The target is the ribonuclease VapC from Pseudomonadota.

Target sequence: MYLIDTNIIIYHLANMPQAVYFLDNHRNQLAISTITVAEVLSFPMNDETLATMHRFLEDNFTWLDVSRDIVLKTAEIRRQKKTKTPDALIAATALQHGLILVSRNEKDFKHLPLKLINPMGN

Starting nanobody, numbered sequentially along the chain rather than by an antibody scheme: QVQLQESGGGLVQAGGSLRLSCVASGRITSSQFMVWFRQAPGKERKFVAAIFGSLTLYAESVKGRFTISRDNAKNTVHLQMNSLKPEDTAVYYCHSKKPGSDDYYWGKGTQVTVSS

Modelled complex:
């Protein structure tokens, strides 16, 4: 199972081919953090588009809540290296659930003991 | 139904600038992604930049050189291309995508050629 970061979701929504191809090839194996849901659904949009976007996230991803254990791991990650809280939360979620993190931001995660795939390349 | 028309392409020397425009014939809301793609001869179509509300995205190869913007009053999206390189040579396509759906539209493209 793959944990998809917020930027990869946005790339898919923008119809970027590498993101589209990766997500289509791994259907039923995709998870997102609920922080990613909050980030994506916070964009200004009309009610019809919001409903469509919400259903897209519901239908295509397993949602993983930010548990207390994930919060504590997030704090540990941020103590080890300066990392923005949403990025650290996503990394902590991948570590806690033993998931492969799918992200373009390899530099911020290389120091962590997690598996990372970057479908965007460079 | 939306129809997209690109303009502003042409021949320019390396280091030069061009400004592309994409005019939509149907109403485009702030709730649609507007995207620039480019395709070099014999290559796959590649993402360049996107705009959705205040959100902007850039391919790494163009970050800092290209700027995407939107003029909602004129139903137009622009791509300001500075510090152009020969590898920027391509047909540039405007693309509109409603997020989370299969509703999408493509323009016919405008040629950009950057000579060394």
């Amino acid at each position: 199972m793959y944990l998809i970061d917020t930027n990869i979701i946005i790339y898919h929504l923008a119809n970027m081919p590498q993101a589209v191809y990766f997500l289509d090839n791994h259907r039923n194996q995709l998870a997102i953090s609920t922080i990613t849901v909050a980030e994506v659904l916070s964009f200004p949009m009309n009610d019809e588009t919001l409903a469509t976007m919400h259903r897209f996230l519901e239908d295509n991803f397993t949602w993983l809540d930010v548990s207390r254990d994930i919060v504590l791991k997030t704090a540990e990650i941020r103590r080890q290296k300066k990392t923005k809280t949403p990025d650290a939360l996503i990394a902590a979620t991948a570590l806690q659930h033993g998931l492969i993190l799918v992200s373009r931001n390899e530099k911020d995660f290389k120091h962590l003991p997690l598996k990372l795939i970057n479908p965007m390349g460079n | 139904q939306v129809q997209l028309q690109e303009s502003g392409g042409g021949l320019v020397q390396a280091g030069g600038s061009l400004r592309l425009s994409c005019v939509a014939s149907g109403r485009i809301t702030s709730s649609q992604f507007m995207v620039w793609f480019r395709q070099a001869p014999g290559k796959e179509r590649k993402f360049v930049a996107a705009i959705f509300g205040s959100l902007t995205l850039y391919a790494e190869s163009v970050k800092g050189r290209f700027t995407i913007s939107r003029d909602n009053a004129k139903n137009t999206v622009h791509l300001q291309m500075n510090s152009l390189k020969p590898e920027d040579t391509a047909v540039y396509y405007c693309h509109s995508k409603k997020p989370g759906s299969d509703d999408y539209y493509w323009g016919k493209g405008t040629q950009v050629t950057v000579s060394s």

All structures and binding outcomes here are computed predictions, not measurements.

## Variant 1: S31N, L55R

In the starting nanobody, CDR1 residue S31 packs against target M45 and T49 and hydrogen-bonds to the backbone of N46. L55, in CDR2, rests on target F43.

With both substitutions, the design is predicted to bind far more tightly, and it becomes the parent sequence. R55 lies along target T6 and I10, hydrogen-bonds to N7 and forms salt bridges with E39 and D87. N31 keeps M45 and hydrogen-bonds to T49. The pose shifts, bringing binder F47 onto target Y11 and binder F52 onto I10, while binder K98 loses its salt bridge to E48. Arginine reaching acidic groups that leucine cannot pair with is a plausible cause, though neither substitution is tested alone.

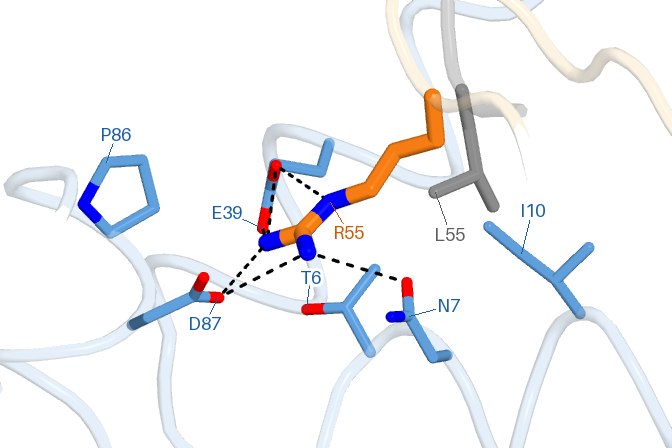
L55R near target T6, N7, I10, E39, P86 and D87, with the old binder laid onto the new pose; the old side chain is gray, the new one orange and the target's residues blue. Dashes in these pictures mark polar contacts in a single prediction; the text counts only contacts that most of the models share.

## Variant 2: S30V, L57I, G100S

Binder S30 in CDR1 only grazes target P44, and G100 in CDR3 only grazes T52 and M53. L57, in CDR2, sits against target N7, I10 and Y11.

This variant scores far below the parent sequence and is dropped. The model cannot place it with confidence, so there are no new contacts to interpret. Isoleucine branches closer to the backbone than leucine and may fit that patch poorly, but either of the other substitutions could be responsible.

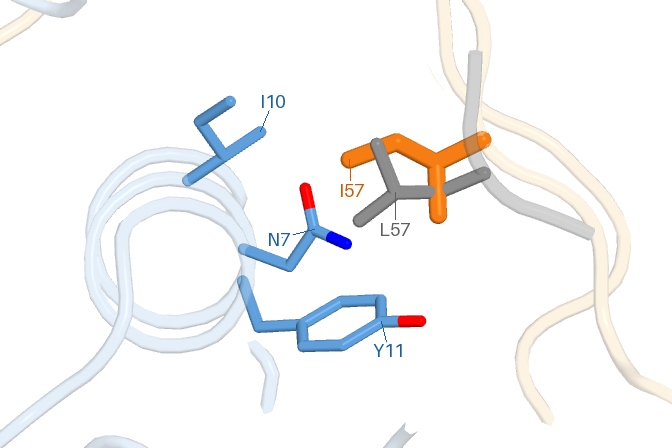
L57I beside target N7, I10 and Y11.

## Variant 3: S30N

Here the only change is at binder S30, at the edge of the interface near target P44.

The modelled interaction gets much weaker, and the parent sequence stays. No reliable pose emerges. The serine's marginal contact does not explain so large an effect from a modest polar substitution.

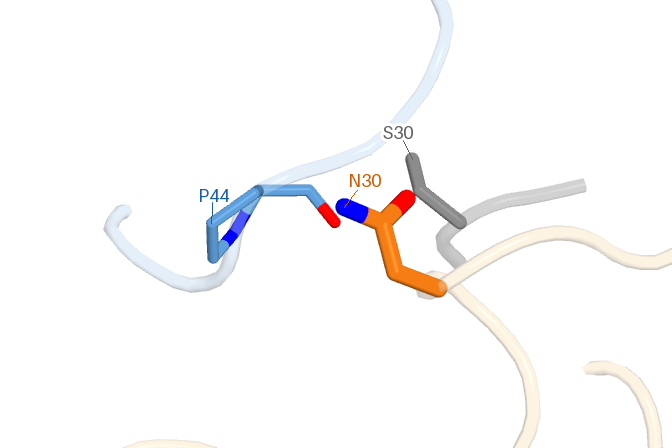
S30N next to target P44.

## Variant 4: S30N, F33V

S30N returns alongside a substitution at CDR1 residue F33, whose ring packs against target I10, L13 and A14.

The pair ranks far worse than the parent sequence and is not kept. N30 still just brushes P44, and V33 holds L13 and A14 but falls short of I10. Elsewhere, binder R55 loses its salt bridge to target D87, F52 leaves V40 and P99 leaves F43, although K97 gains N15. The smaller side chain may leave the hydrophobic center underfilled in this background, but S30N also fares badly without it.

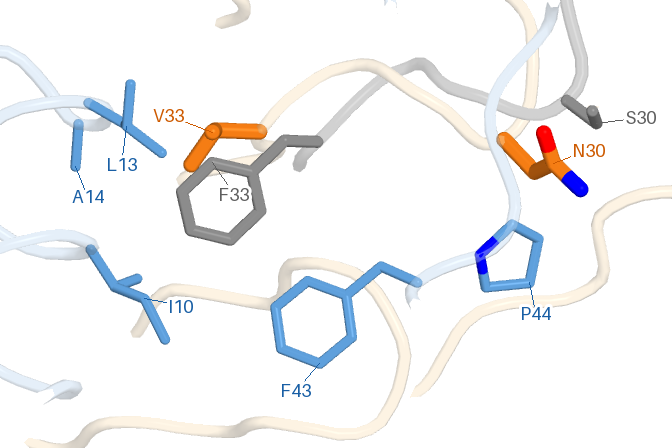
F33V and S30N with target I10, L13, A14, F43 and P44.

## Variant 5: S30D, L57Y, K98Y

One substitution falls in each CDR. Binder S30 lies at the fringe of target P44, L57 covers N7, I10 and Y11, and K98 rests on T49.

By the model, this variant is much less likely to bind, so the parent sequence is unchanged. D30 adds no real contact, Y57 keeps only I10, and Y98 finds no stable partner. The pose moves, and binder F52 comes away from target I10, L13 and V40. A tyrosine too bulky for position 57 could displace CDR2 in this way, though the substitutions cannot be separated.

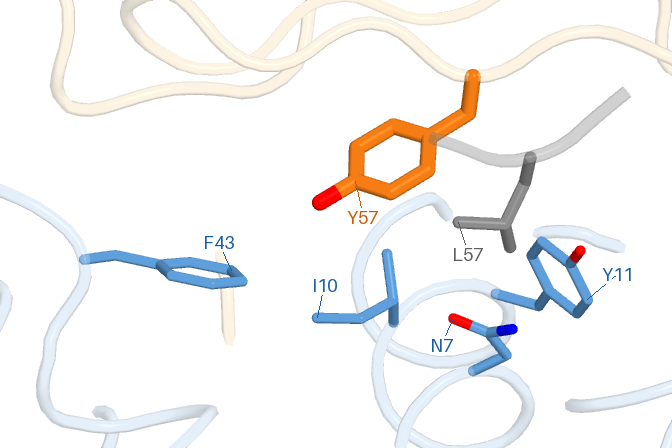
L57Y among target N7, I10, Y11 and F43.

## Variant 6: G100F

Binder G100 has no side chain and makes only glancing contact with target T52 and M53. This substitution puts an aromatic ring in its place.

Predicted binding is far weaker than for the parent sequence, and the variant is set aside. It has no trustworthy pose. With the neighboring residues as they stand, the ring may lack room, or CDR3 may need the flexibility of glycine.

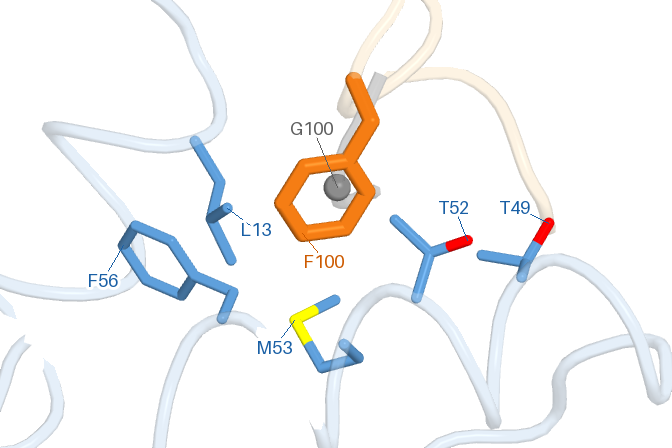
G100F facing target L13, T49, T52, M53 and F56.

## Variant 7: F52L

The ring of CDR2 residue F52 sits among target I10, L13, V40 and F43. Leucine is also hydrophobic, but smaller and not aromatic.

The variant scores far below the parent sequence, which keeps F52. The model settles on no dependable binding mode. Since this is the only change, the loss belongs to position 52, and it suggests that the broad ring is needed to span these target side chains.

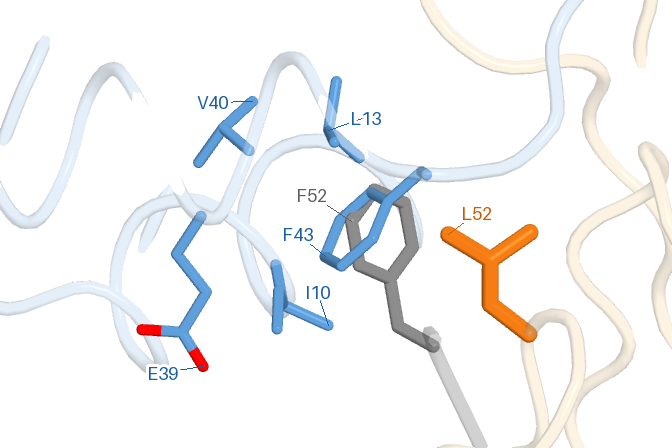
F52L amid target I10, L13, E39, V40 and F43.

## Variant 8: F33V, P99V

Binder F33 covers target I10, L13 and A14, while P99 in CDR3 packs against F43, T49 and M53. Both become valine.

The model ranks the result far worse than the parent sequence, and it goes no further. Its placement is uncertain. Removing a large ring while loosening a proline-constrained loop may cost too much packing when nothing else fills the space.

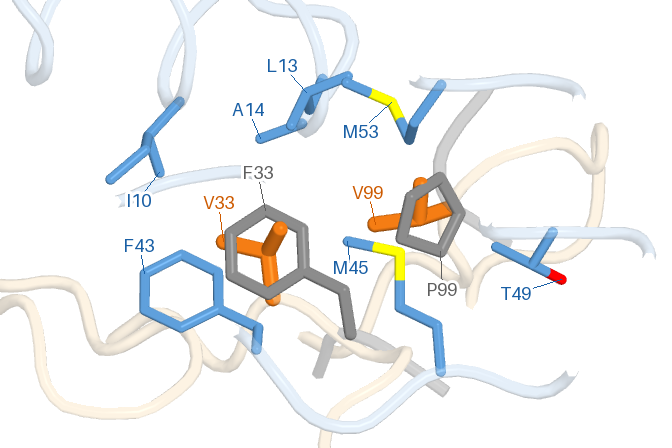
F33V and P99V with target I10, L13, A14, F43, M45, T49 and M53.

## Variant 9: N31D, F33V, P99V

The same two valines are joined by a substitution at binder N31, which touches target M45 and hydrogen-bonds to T49.

This design is also predicted to bind much more weakly and is discarded, again without a reliable pose. Aspartate adds a charge and removes the amide's hydrogen-bond donor, but the valine pair already does poorly here, so little can be concluded about D31.

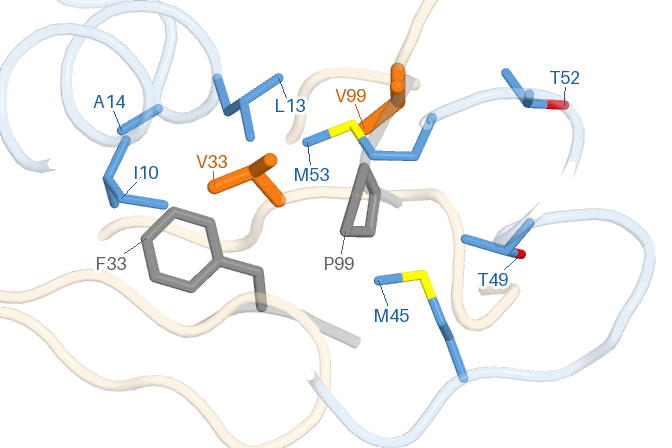
P99V and F33V near target I10, L13, A14, M45, T49, T52 and M53.

## Variant 10: N31Y, Q32I, P99W

Binder N31 engages target M45 and T49, its neighbor Q32 skims F43, and P99 lies against F43, T49 and M53.

The modelled interaction weakens sharply, leaving the parent sequence in place. No convincing complex is predicted. Tyrosine and tryptophan would both point toward the region around target T49 and may overcrowd it, though no pose confirms this.

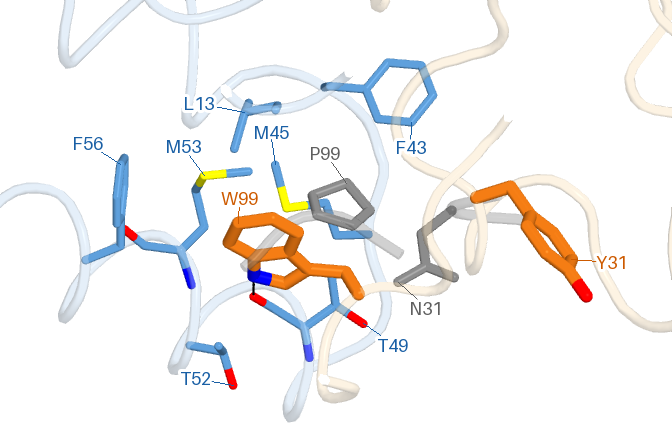
P99W and N31Y with target L13, F43, M45, T49, T52, M53 and F56.

## Variant 11: S30N, F33V, G100F

This variant combines the substitutions of variants 4 and 6. In the parent sequence, S30 grazes target P44, F33 covers I10, L13 and A14, and G100 sits just off T52 and M53.

The combination scores above the parent sequence and replaces it. F100 packs against target L13, T52, M53 and F56, V33 keeps L13 and A14, and N30 settles onto P44. Binder N31 gains a hydrogen bond to the backbone of N46. Binder F52 trades V40 for M53, while P99 leaves F43 and M53.

G100F is the only difference from variant 4, so it helps in this background despite doing badly alone. Positions 33 and 100 both reach target L13, and shrinking one may make room for a ring at the other. Whether N30 is needed remains untested.

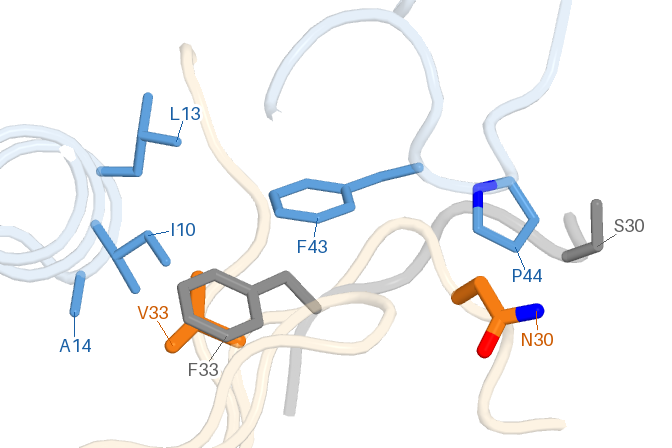
F33V and S30N beside target I10, L13, A14, F43 and P44.

## Variant 12: S54I, L57V, K97W

In the new parent sequence, CDR2 residue S54 lightly touches target F43, and L57 still covers N7, I10 and Y11. K97, in CDR3, lies against target A14 and N15.

The model finds this variant far less likely to bind, and it is not carried forward. The pose is too uncertain to read. Valine may be too short for position 57, or tryptophan too large for 97. Every replacement of L57 so far accompanies a large drop, but always with other substitutions.

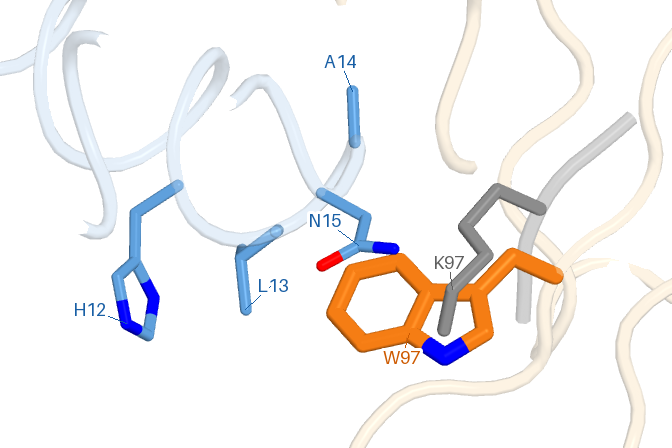
K97W next to target H12, L13, A14 and N15.

## Variant 13: P99V

With F100 beside it, binder P99 now packs only against target L13. This time it is changed to valine on its own.

The variant is predicted to bind more tightly and becomes the parent sequence. V99 keeps the L13 contact, and binder V33 now reaches target I10. Releasing the proline's backbone constraint may let the hydrophobic cluster settle more closely. The same valines at 33 and 99 fare badly in variant 8, which lacks N30 and F100, so the benefit appears to depend on context.

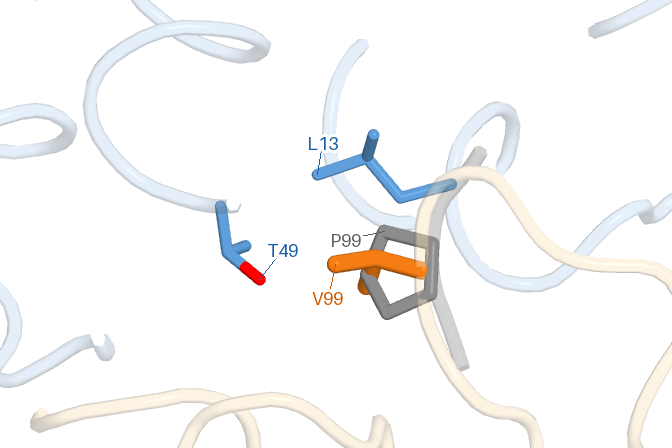
P99V near target L13 and T49.

## Variant 14: F52I, V99T

Binder F52 now spans target I10, L13, F43 and M53, and V99 rests on L13.

Together the substitutions rank far worse, and the parent sequence stands. I52 retains only F43, and T99 touches T49 instead of L13. Binder V33 loses target I10, R55 stops packing on T6, and framework K63 loses a salt bridge to D108. As with F52L, an aliphatic side chain seems unable to replace the ring, although the polar threonine may share the blame.

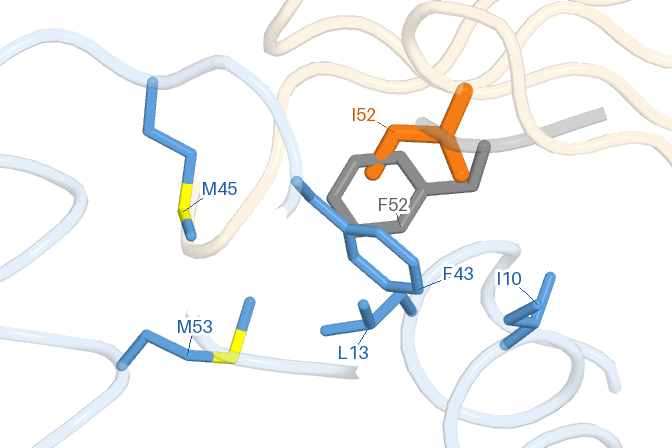
F52I among target I10, L13, F43, M45 and M53.

## Variant 15: N30R, V33I, F100Y

Binder N30 packs against target P44 and hydrogen-bonds to its backbone. V33 touches I10, L13 and A14, and F100 contacts L13, T52, M53 and F56.

Modelled binding becomes much weaker, so none of the three is kept. R30 stays on P44 without the hydrogen bond, I33 loses I10, and Y100 loses F56. Binder F52 also leaves target M53, and framework E60 loses a salt bridge to K107. An extra methyl group and a hydroxyl may disturb a closely fitted, nonpolar cluster, but no single cause is isolated.

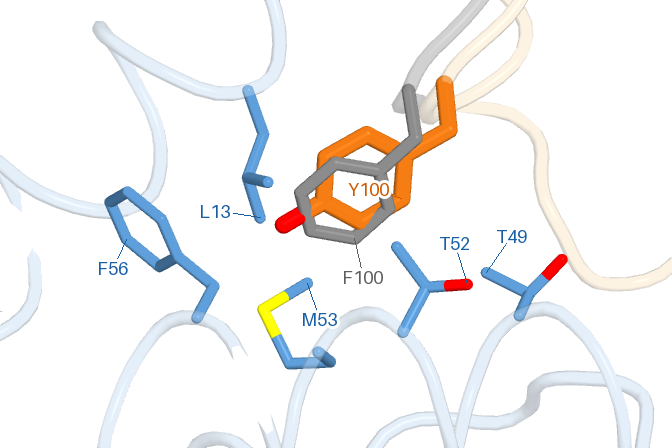
F100Y facing target L13, T49, T52, M53 and F56.

## Variant 16: G53D, R55Y, T56L

All three positions are in CDR2. G53 brushes target F43, and T56 has no lasting contact. R55 hydrogen-bonds to target T6 and N7, packs against T6 and I10, and pairs with E39.

This variant scores far below the parent sequence and is rejected. Y55 packs against T6, N7, I10 and F43, but the hydrogen bonds and salt bridge are gone. D53 touches P44, and L56 remains unengaged. Binder N31, V33 and F52 also lose contacts. Packing probably cannot replace the arginine's polar interactions, and the added aspartate may be unwelcome near an acidic patch.

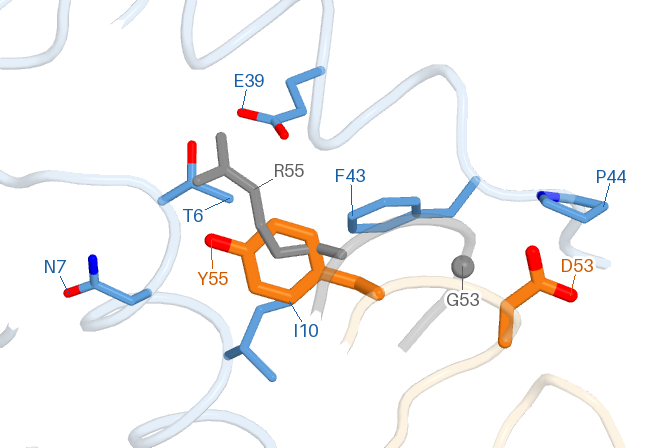
R55Y and G53D with target T6, N7, I10, E39, F43 and P44.

## Variant 17: S54R

Binder S54, next to R55, makes only slight contact with target F43.

The variant ranks about level with the parent sequence, which is retained. R54 hydrogen-bonds to both the side chain and backbone of target S42, while binder V33 loses I10 and K63 loses its salt bridge to D108. These gains and losses may roughly cancel.

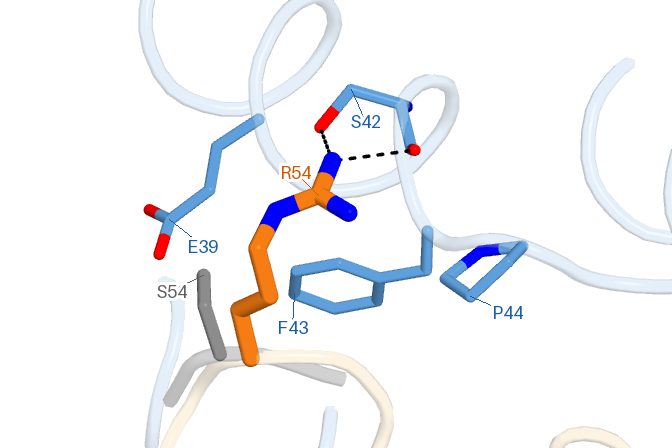
S54R near target E39, S42, F43 and P44.

## The final design and what VapC favors

The best design is variant 13, which carries S30N, S31N, F33V, L55R, P99V and G100F. It ranks far better than the starting nanobody, and its interface is predicted with confidence.

Final sequence: QVQLQESGGGLVQAGGSLRLSCVASGRITNNQVMVWFRQAPGKERKFVAAIFGSRTLYAESVKGRFTISRDNAKNTVHLQMNSLKPEDTAVYYCHSKKVFSDDYYWGKGTQVTVSS

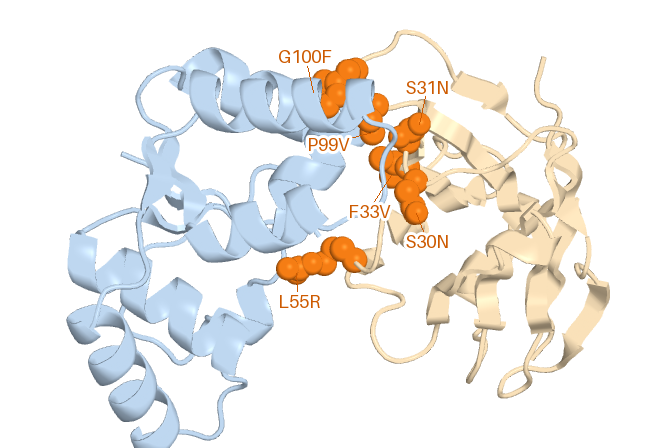
The whole final complex, with the target pale blue, the binder pale orange and side chains that differ from the start shown as orange spheres.

The predictions favor a closely fitted hydrophobic core over target I10, L13, A14, F43, M53 and F56. Phenylalanines at binder positions 52 and 100 supply the broad surfaces, with compact valines at 33 and 99. These residues are best treated as a set: F100 helps only alongside N30 and V33, and V99 only once all three are present.

Beside the core, the predictions favor arginine at binder position 55, pairing with target E39 and hydrogen-bonding to T6 and N7, and leucine at 57 against N7, I10 and Y11. Asparagines at binder positions 30 and 31 suit the exposed backbone of target P44 and N46. Binder K97 rests on target A14 and N15, framework F37 and F47 cover M16, with F47 also on Y11, and framework E60 and K63 pair with target K107 and D108. Position 54 tolerates arginine without a predicted gain.

The clearest thing to avoid is an aliphatic replacement for binder F52. Designs that remove R55, replace L57 or put polar groups at 99 or 100 also rank much worse, though each of those carries other substitutions too.